Substitutions in a minibinder against a Bacterioplanes sanyensis nuclease

The target is a nuclease from Bacterioplanes sanyensis, possibly a single domain of it. Its sequence is: MLRLIFSLFIFININAQAQTVNVDRVVRVYDGDTITVDIAQWPAIVGESISVRIRGIDTPEIRGKCEEEKIKARQARDYVADLLSDADQVQLTNIERGKYFRLIADVLFDNQDLATQVLQQQLARPYEGGKRQSWCDTNH

The starting design is an 87-residue minibinder: QYDDDDEDSEDFIEESAETLVKKIVKYLKKNGVDLSSKTVKKLKKAFKKKFKNNNLDVFSSFFPGIANGTITVDEFIEELERLLSEV

A model of the two together, with the target as the first chain:
Amino acid sequence: MLRLIFSLFIFININAQAQTVNVDRVVRVYDGDTITVDIAQWPAIVGESISVRIRGIDTPEIRGKCEEEKIKARQARDYVADLLSDADQVQLTNIERGKYFRLIADVLFDNQDLATQVLQQQLARPYEGGKRQSWCDTNH
Amino acid sequence: QYDDDDEDSEDFIEESAETLVKKIVKYLKKNGVDLSSKTVKKLKKAFKKKFKNNNLDVFSSFFPGIANGTITVDEFIEELERLLSEV
Repeated sequence: MLRLIFSLFIFININAQAQTVNVDRVVRVYDGDTITVDIAQWPAIVGESISVRIRGIDTPEIRGKCEEEKIKARQARDYVADLLSDADQVQLTNIERGKYFRLIADVLFDNQDLATQVLQQQLARPYEGGKRQSWCDTNH
Repeated sequence: QYDDDDEDSEDFIEESAETLVKKIVKYLKKNGVDLSSKTVKKLKKAFKKKFKNNNLDVFSSFFPGIANGTITVDEFIEELERLLSEV
């Protein structure tokens, strides 16, 4: 019984990390680095309306502490929403579990890396984890 | 290598907890279990508190069993009741 459970965890982990997973629907874009998707191939309690944190970037928060942050946050959100709404295929790769019952993943749209596009538009900062820098720093 | 750092959006934390409770209610309903609105409110409050305190260990052990099919509906309900008794 314990070995059967262990084997099932190994199988799930390999599939989540090694495979490209198709997104069946982008339910919404919360902000420039967080989206909500449906993954129909997964059990519904996991794959239905699952939140995805886009790896490698940090974007301003929609409900940021200053007006500059809020404006940039809406710009980043709208840009991501436009890219994903125009895409024929959205996929996740290199999937990890994150906080708040969500995923951390690379997001591909029509074989293009979403994080790279958002960075190129200067709507995000490179981010590898740890404490987020303020978007409201007046000295910068 | 991978670092989860979403520490400070109160609205996202609250929305994430509400979405999770909605999925739980839907899952239980599909399996013949209707939760009272009072119980649903208690679950929302409990998960919001767990997310705010960054206490994810219960979720990590809790949901893999559901996703893998190794935990029964009755075992899932017992875990929810235990979670509520901690609040």

The site on the target combines hydrophobic and aromatic residues (Tyr30, Ile45, Val46, Tyr100, Phe101) with charged ones, mostly basic (Arg28, Arg53, Arg63, Lys99, Arg102). All structures and binding effects here are model predictions, and experiments might show otherwise. Each mutant is made from the running best binder and compared with it.

1. Problem: Is p.Pro64Trp a gain or a loss for binding, in your view? Solution: A predicted gain. In binder helix 3, Pro64 only grazes target Arg97. Tryptophan lies against target Val46, Arg97 and Phe101 and hydrogen-bonds to the backbone of target Tyr100, and the pose shifts. The large ring plausibly covers hydrophobic surface that proline cannot reach. This mutant becomes the running best.

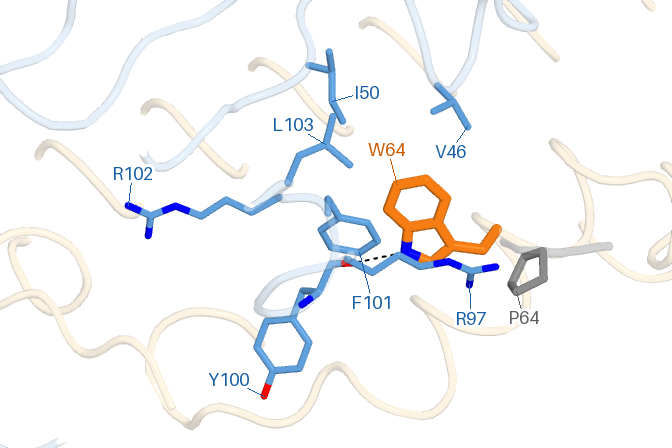
The p.Pro64Trp site, with the old side chain gray, the new one orange, and target residues including Val46, Arg97, Tyr100 and Phe101 blue. Throughout, dashed lines are the polar contacts of just the one model drawn; the discussion ignores those that don't recur across predictions.

2. Problem: Which way does affinity move with p.Tyr2Lys + p.Lys23Phe? Solution: Sharply downward, by prediction. Binder Tyr2 rests against target residues including Arg53, Arg55 and Ile104, while binder Lys23 hydrogen-bonds to the target backbone at Ile45, Val46, Glu48 and Ser49. The mutant cannot be placed reliably, so its contacts are unknown. Lysine may be repelled by the arginines, and phenylalanine's side chain cannot donate those hydrogen bonds; either could be responsible. Both are discarded.

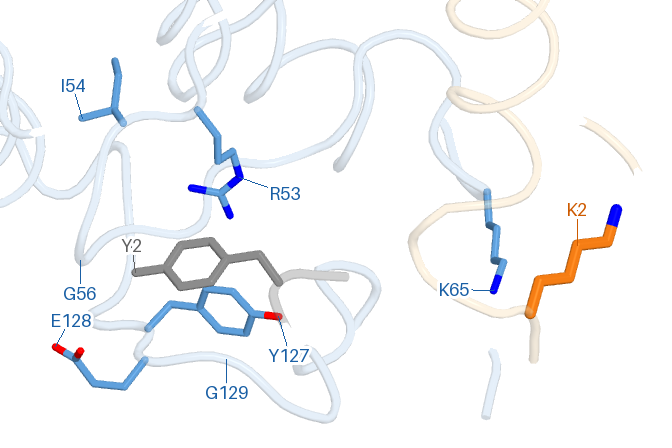
The p.Tyr2Lys substitution, laid onto the earlier pose near target Arg53, Gly56, Tyr127 and Glu128.

3. Problem: Would you expect p.Asp4Phe + p.Lys23Glu to help the binder engage? Solution: No, it is predicted to hinder engagement severely. Binder Asp4 has no lasting target contact, whereas Lys23 bonds to the target backbone, whose carbonyl oxygens would suit a glutamate poorly. Again no dependable pose emerges. Suspicion falls on the loss of Lys23, shared with mutant 2, although neither mutant isolates it. The running best stands.

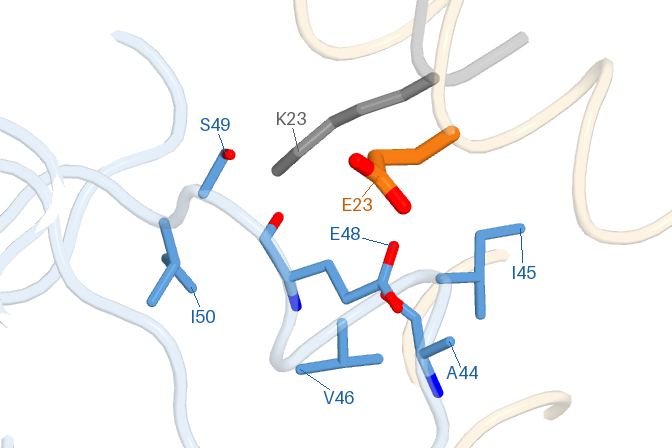
The p.Lys23Glu substitution beside target Ile45, Val46, Glu48 and Ser49.

4. Problem: What is p.Trp64Met likely to do to binding? Solution: It is expected to diminish it. Methionine still meets target Val46 but gives up tryptophan's contacts with target Arg97 and Phe101 and its hydrogen bond to the Tyr100 backbone. Hydrophobicity alone seems insufficient here, as a slender chain lacks the ring's broad face and NH group. Trp64 stays.

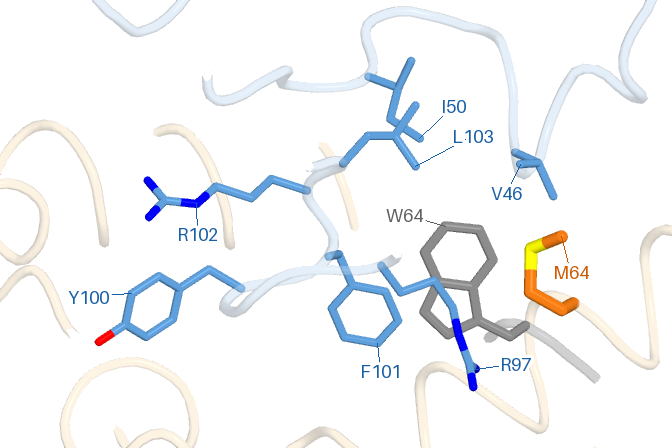
The p.Trp64Met substitution among target Val46, Arg97, Tyr100 and Phe101.

5. Problem: Can you predict the consequence of p.Phe76Ile for target engagement? Solution: Essentially no change is predicted. Phe76, in binder helix 4, only brushes target Ile45, and isoleucine makes no consistent contact. The pose shifts, but so marginal a contact apparently costs little to lose. The substitution is not kept.

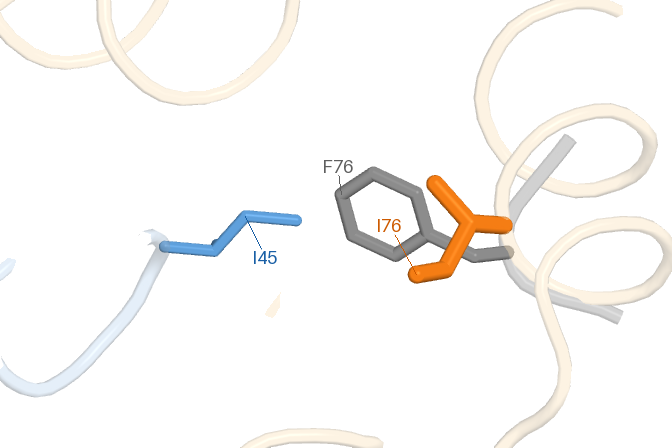
The p.Phe76Ile substitution near target Ile45, with the old binder laid onto the new pose.

6. Problem: Does p.Asp5Asn + p.Leu56Met give better affinity than the running best has? Solution: No, computed affinity is about equal. Binder Asp5 sits against target Arg132, which asparagine scarcely reaches. Binder Leu56 meets target Tyr100 and Phe101, while methionine retains only Phe101. Both replacements roughly preserve size, which may be why they are tolerated. The pair is set aside.

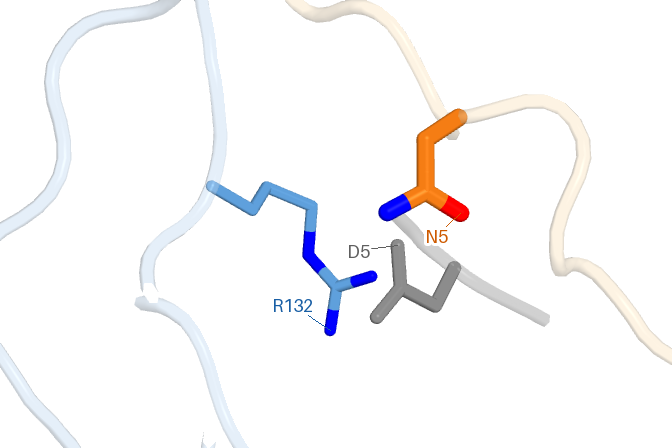
The p.Asp5Asn substitution near target Arg132, with the old binder laid onto the new pose.

7. Problem: Would you call p.Ser9Tyr + p.Tyr27Leu a gain or a loss? Solution: Neither; the prediction is a wash. Binder Ser9 skims target Tyr30 and Arg63, and tyrosine finds no stable partner. At binder position 27, leucine leans on target Ile45 as tyrosine does, suggesting that this contact needs no aromatic ring. The pose moves, and neither substitution is kept.

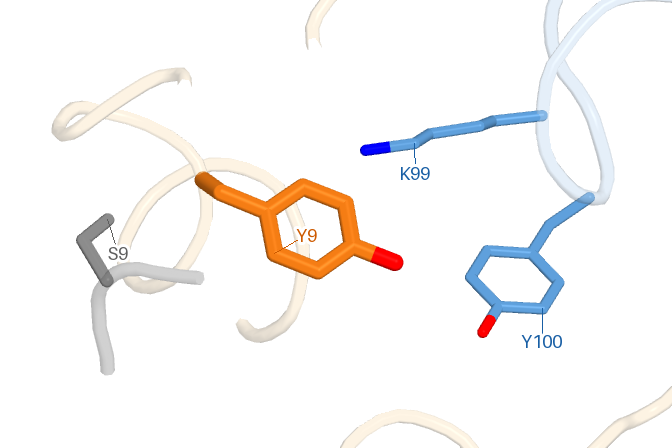
The p.Ser9Tyr substitution near target Lys99 and Tyr100, with the old binder laid onto the new pose.

8. Problem: In which direction does affinity move with p.Asp57Asn? Solution: Nowhere; modelled affinity stays put. Aspartate and asparagine at this position in binder helix 3 both make only glancing contact with target Tyr100, so the charge seems to matter little. The running best is unchanged.

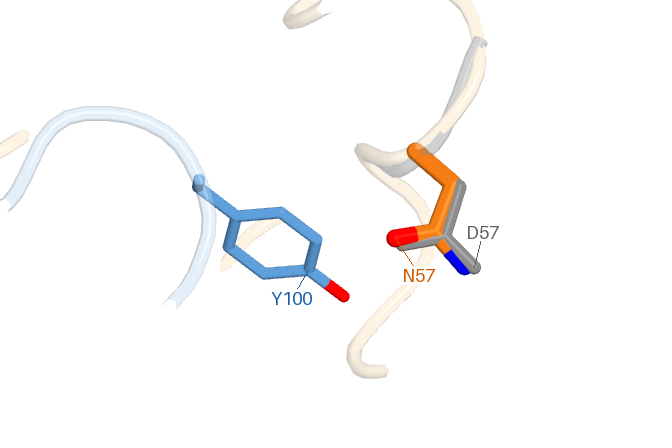
The p.Asp57Asn substitution beside target Tyr100.

9. Problem: Would you expect p.Asp3Asn to help the binder engage? Solution: Yes, it is predicted to help. Asp3, in the binder's N-terminal loop, has no persistent contact, while asparagine lightly touches the target loop from Tyr127 to Gly130. Removing a negative charge may ease the approach to target Glu128. The benefit could also come from the shifted pose, in which binder Phe12, Ile13 and Lys23 gain packing against target Thr34, Tyr100 and Ile45, respectively, although binder Tyr2 and Asp5 lose contacts. This mutant becomes the running best.

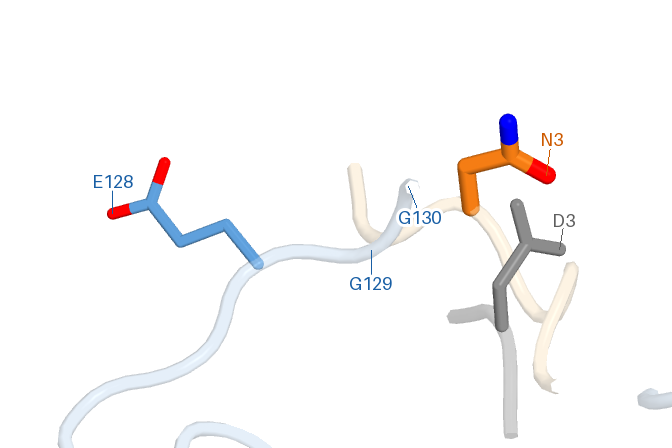
The p.Asp3Asn substitution near target Glu128, Gly129 and Gly130, with the old binder laid onto the new pose.

10. Problem: What is p.Asp5Asn + p.Phe63Val likely to do to binding? Solution: Enhance it, according to the prediction. Binder position 5 keeps its faint contacts with target Lys99, Tyr127 and Gly130. At binder position 63, valine retains target Ile45 and Phe101 but loses Val46. Binder Ala67 now reaches target Pro43, and binder Phe12 reaches target Ser51, while some other packing on target Phe101 disappears. A smaller side chain may let helix 3 settle differently, but neither substitution is tested alone. Both are carried forward.

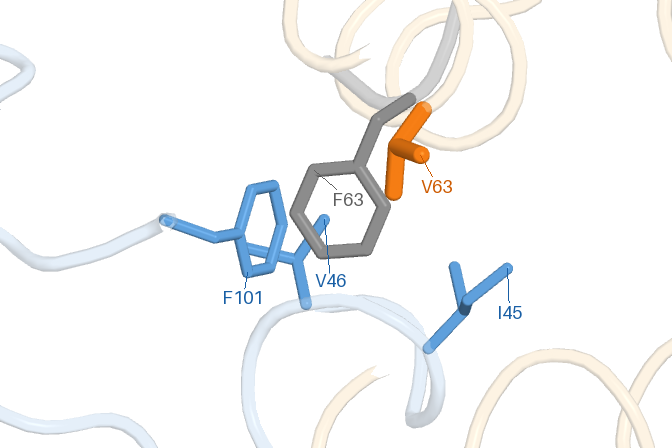
The p.Phe63Val substitution beside target Ile45, Val46 and Phe101.

11. Problem: What consequence do you predict for engagement from p.Asp8Ala + p.Leu56Met? Solution: Stronger engagement is predicted. Binder Asp8 contacts target Tyr100 and forms a salt bridge with target Arg102. Alanine gives up the bridge, stays against Tyr100 and hydrogen-bonds to it through its own backbone, while binder Glu7 gains a salt bridge with target Lys99. Neither residue at binder position 56 holds a target contact. Thinning the charge of the very acidic N-terminal loop may help it seat, though the credit belongs to the pair. Both join the running best.

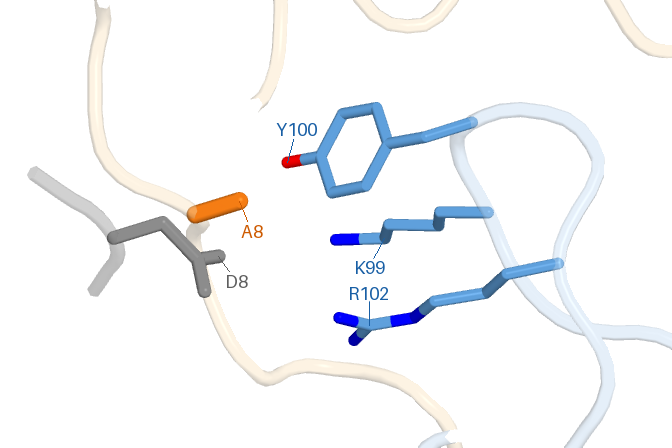
The p.Asp8Ala substitution beside target Lys99, Tyr100 and Arg102.

12. Problem: Does p.Phe12Trp give better affinity than the running best has? Solution: No, predicted affinity is poorer. Phe12, in binder helix 1, nestles among target Tyr30, Thr34, Ser51, Tyr100 and Arg102, with its backbone hydrogen-bonded to Tyr30. Tryptophan loses that bond and the Thr34 and Ser51 contacts. The salt bridge from binder Glu7 and the hydrogen bond from binder Ala8 also go, suggesting that the larger ring unsettles the neighbouring loop. Phe12 stays.

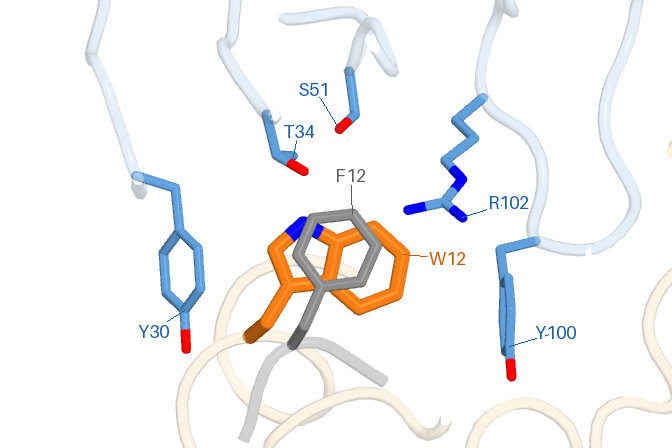
The p.Phe12Trp substitution among target Tyr30, Thr34, Ser51, Tyr100 and Arg102.

13. Problem: In your view, is p.Ser16Asn a gain or a loss? Solution: Seemingly neither, as modelled. Binder Ser16 hardly meets target Tyr100, whereas asparagine hydrogen-bonds to that residue's backbone and to target Ser51. The new bonds may only repay the cost of taking polar groups out of water. The substitution is not kept.

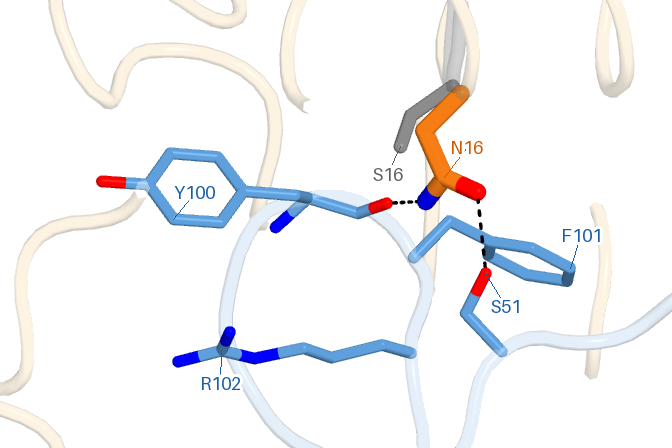
The p.Ser16Asn substitution near target Ser51, Tyr100, Phe101 and Arg102.

14. Problem: Which way does affinity move with p.Phe47Leu? Solution: Computed affinity holds about level. Neither side chain at this position in binder helix 2 makes a sustained target contact, and leucine presumably serves the fold adequately. The running best stands.

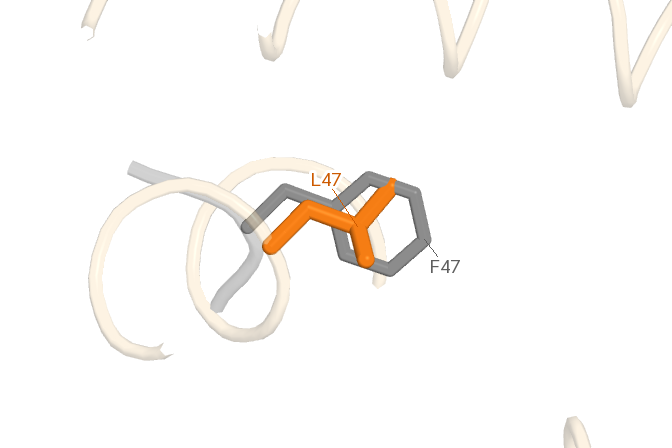
The p.Phe47Leu substitution, with no target residue close enough to draw.

15. Problem: Would you expect p.Phe12Trp + p.Val21Ala to help the binder engage? Solution: No, it is expected to hinder engagement. Binder position 21 has no regular target contact before or after. Tryptophan this time keeps phenylalanine's packing partners, yet the backbone hydrogen bond to target Tyr30 is lost again, as are the polar links from binder Glu7 and Ala8. Given mutant 12, tryptophan is the likely cause, perhaps through these shared losses. Both substitutions are discarded.

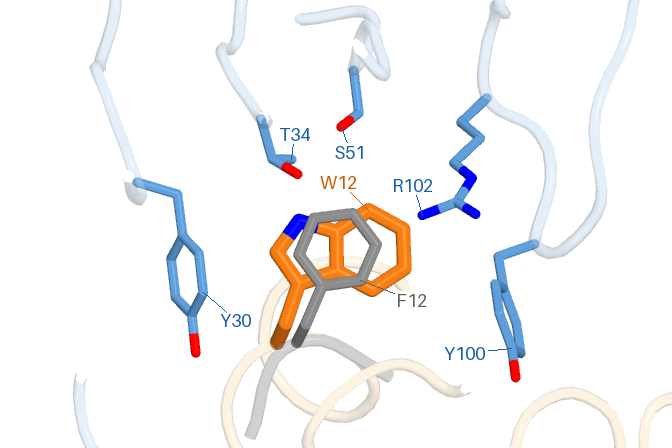
The p.Phe12Trp substitution with target Tyr30, Thr34, Ser51, Tyr100 and Arg102.

16. Problem: What is p.Asp34Glu likely to do to binding? Solution: Next to nothing, by prediction. This binder loop position keeps its charge and has no settled contact with the target in either form. The running best is retained.

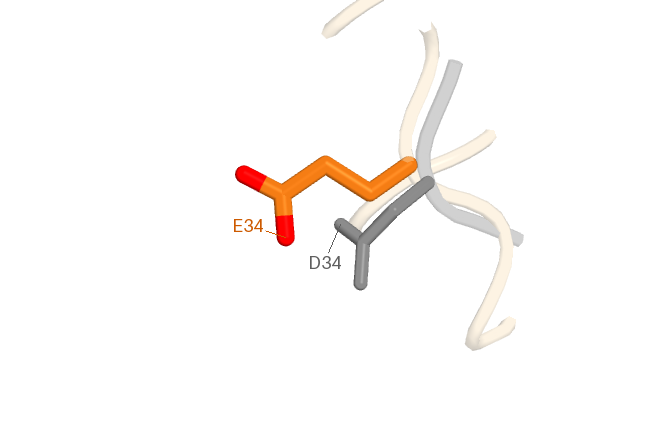
The p.Asp34Glu substitution, with no target residue near enough to be shown.

The best design overall is mutant 11, which is predicted to bind far better than the start. It carries p.Asp3Asn + p.Asp5Asn + p.Asp8Ala + p.Leu56Met + p.Phe63Val + p.Pro64Trp, and its sequence is: QYNDNDEASEDFIEESAETLVKKIVKYLKKNGVDLSSKTVKKLKKAFKKKFKNNNMDVFSSFVWGIANGTITVDEFIEELERLLSEV

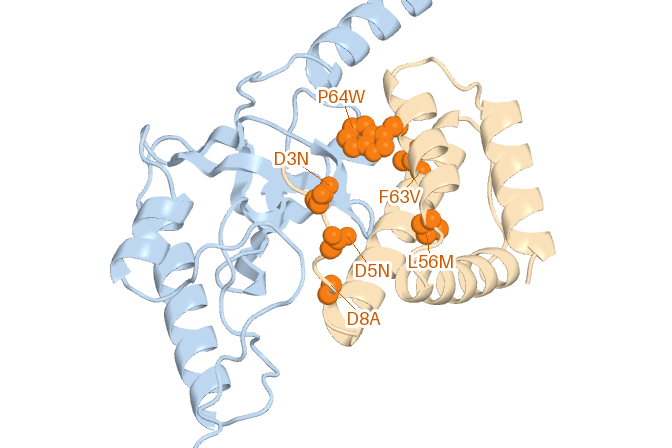
The whole final complex, with the target pale blue, the binder pale orange, and side chains that differ from the start as orange spheres.

For this target, the predictions favor aromatic anchors matched to their sites. Binder position 64 does better with tryptophan than with proline or methionine, lying against target Val46, Arg97 and Phe101. Binder position 12, beside target Tyr30 and Tyr100, does better with phenylalanine than with tryptophan. Around target Ile45, moderate hydrophobic side chains such as binder Val63 and Ile66 appear sufficient, alongside a lysine at binder position 23 that bonds to the target backbone.

The predictions also favor a less acidic N-terminal loop, with neutral residues at binder position 3 and, less certainly, at 5 and 8. The best design still pairs binder Asp4, Asp6, Glu7, Asp11 and Glu15 with the target's basic residues. The predictions argue against shrinking binder Trp64, enlarging Phe12 or replacing Lys23, though the case for Lys23, like that for Tyr2, rests on paired substitutions. Conservative changes away from the interface offer little predicted benefit on their own, and an added hydrogen bond does not guarantee any.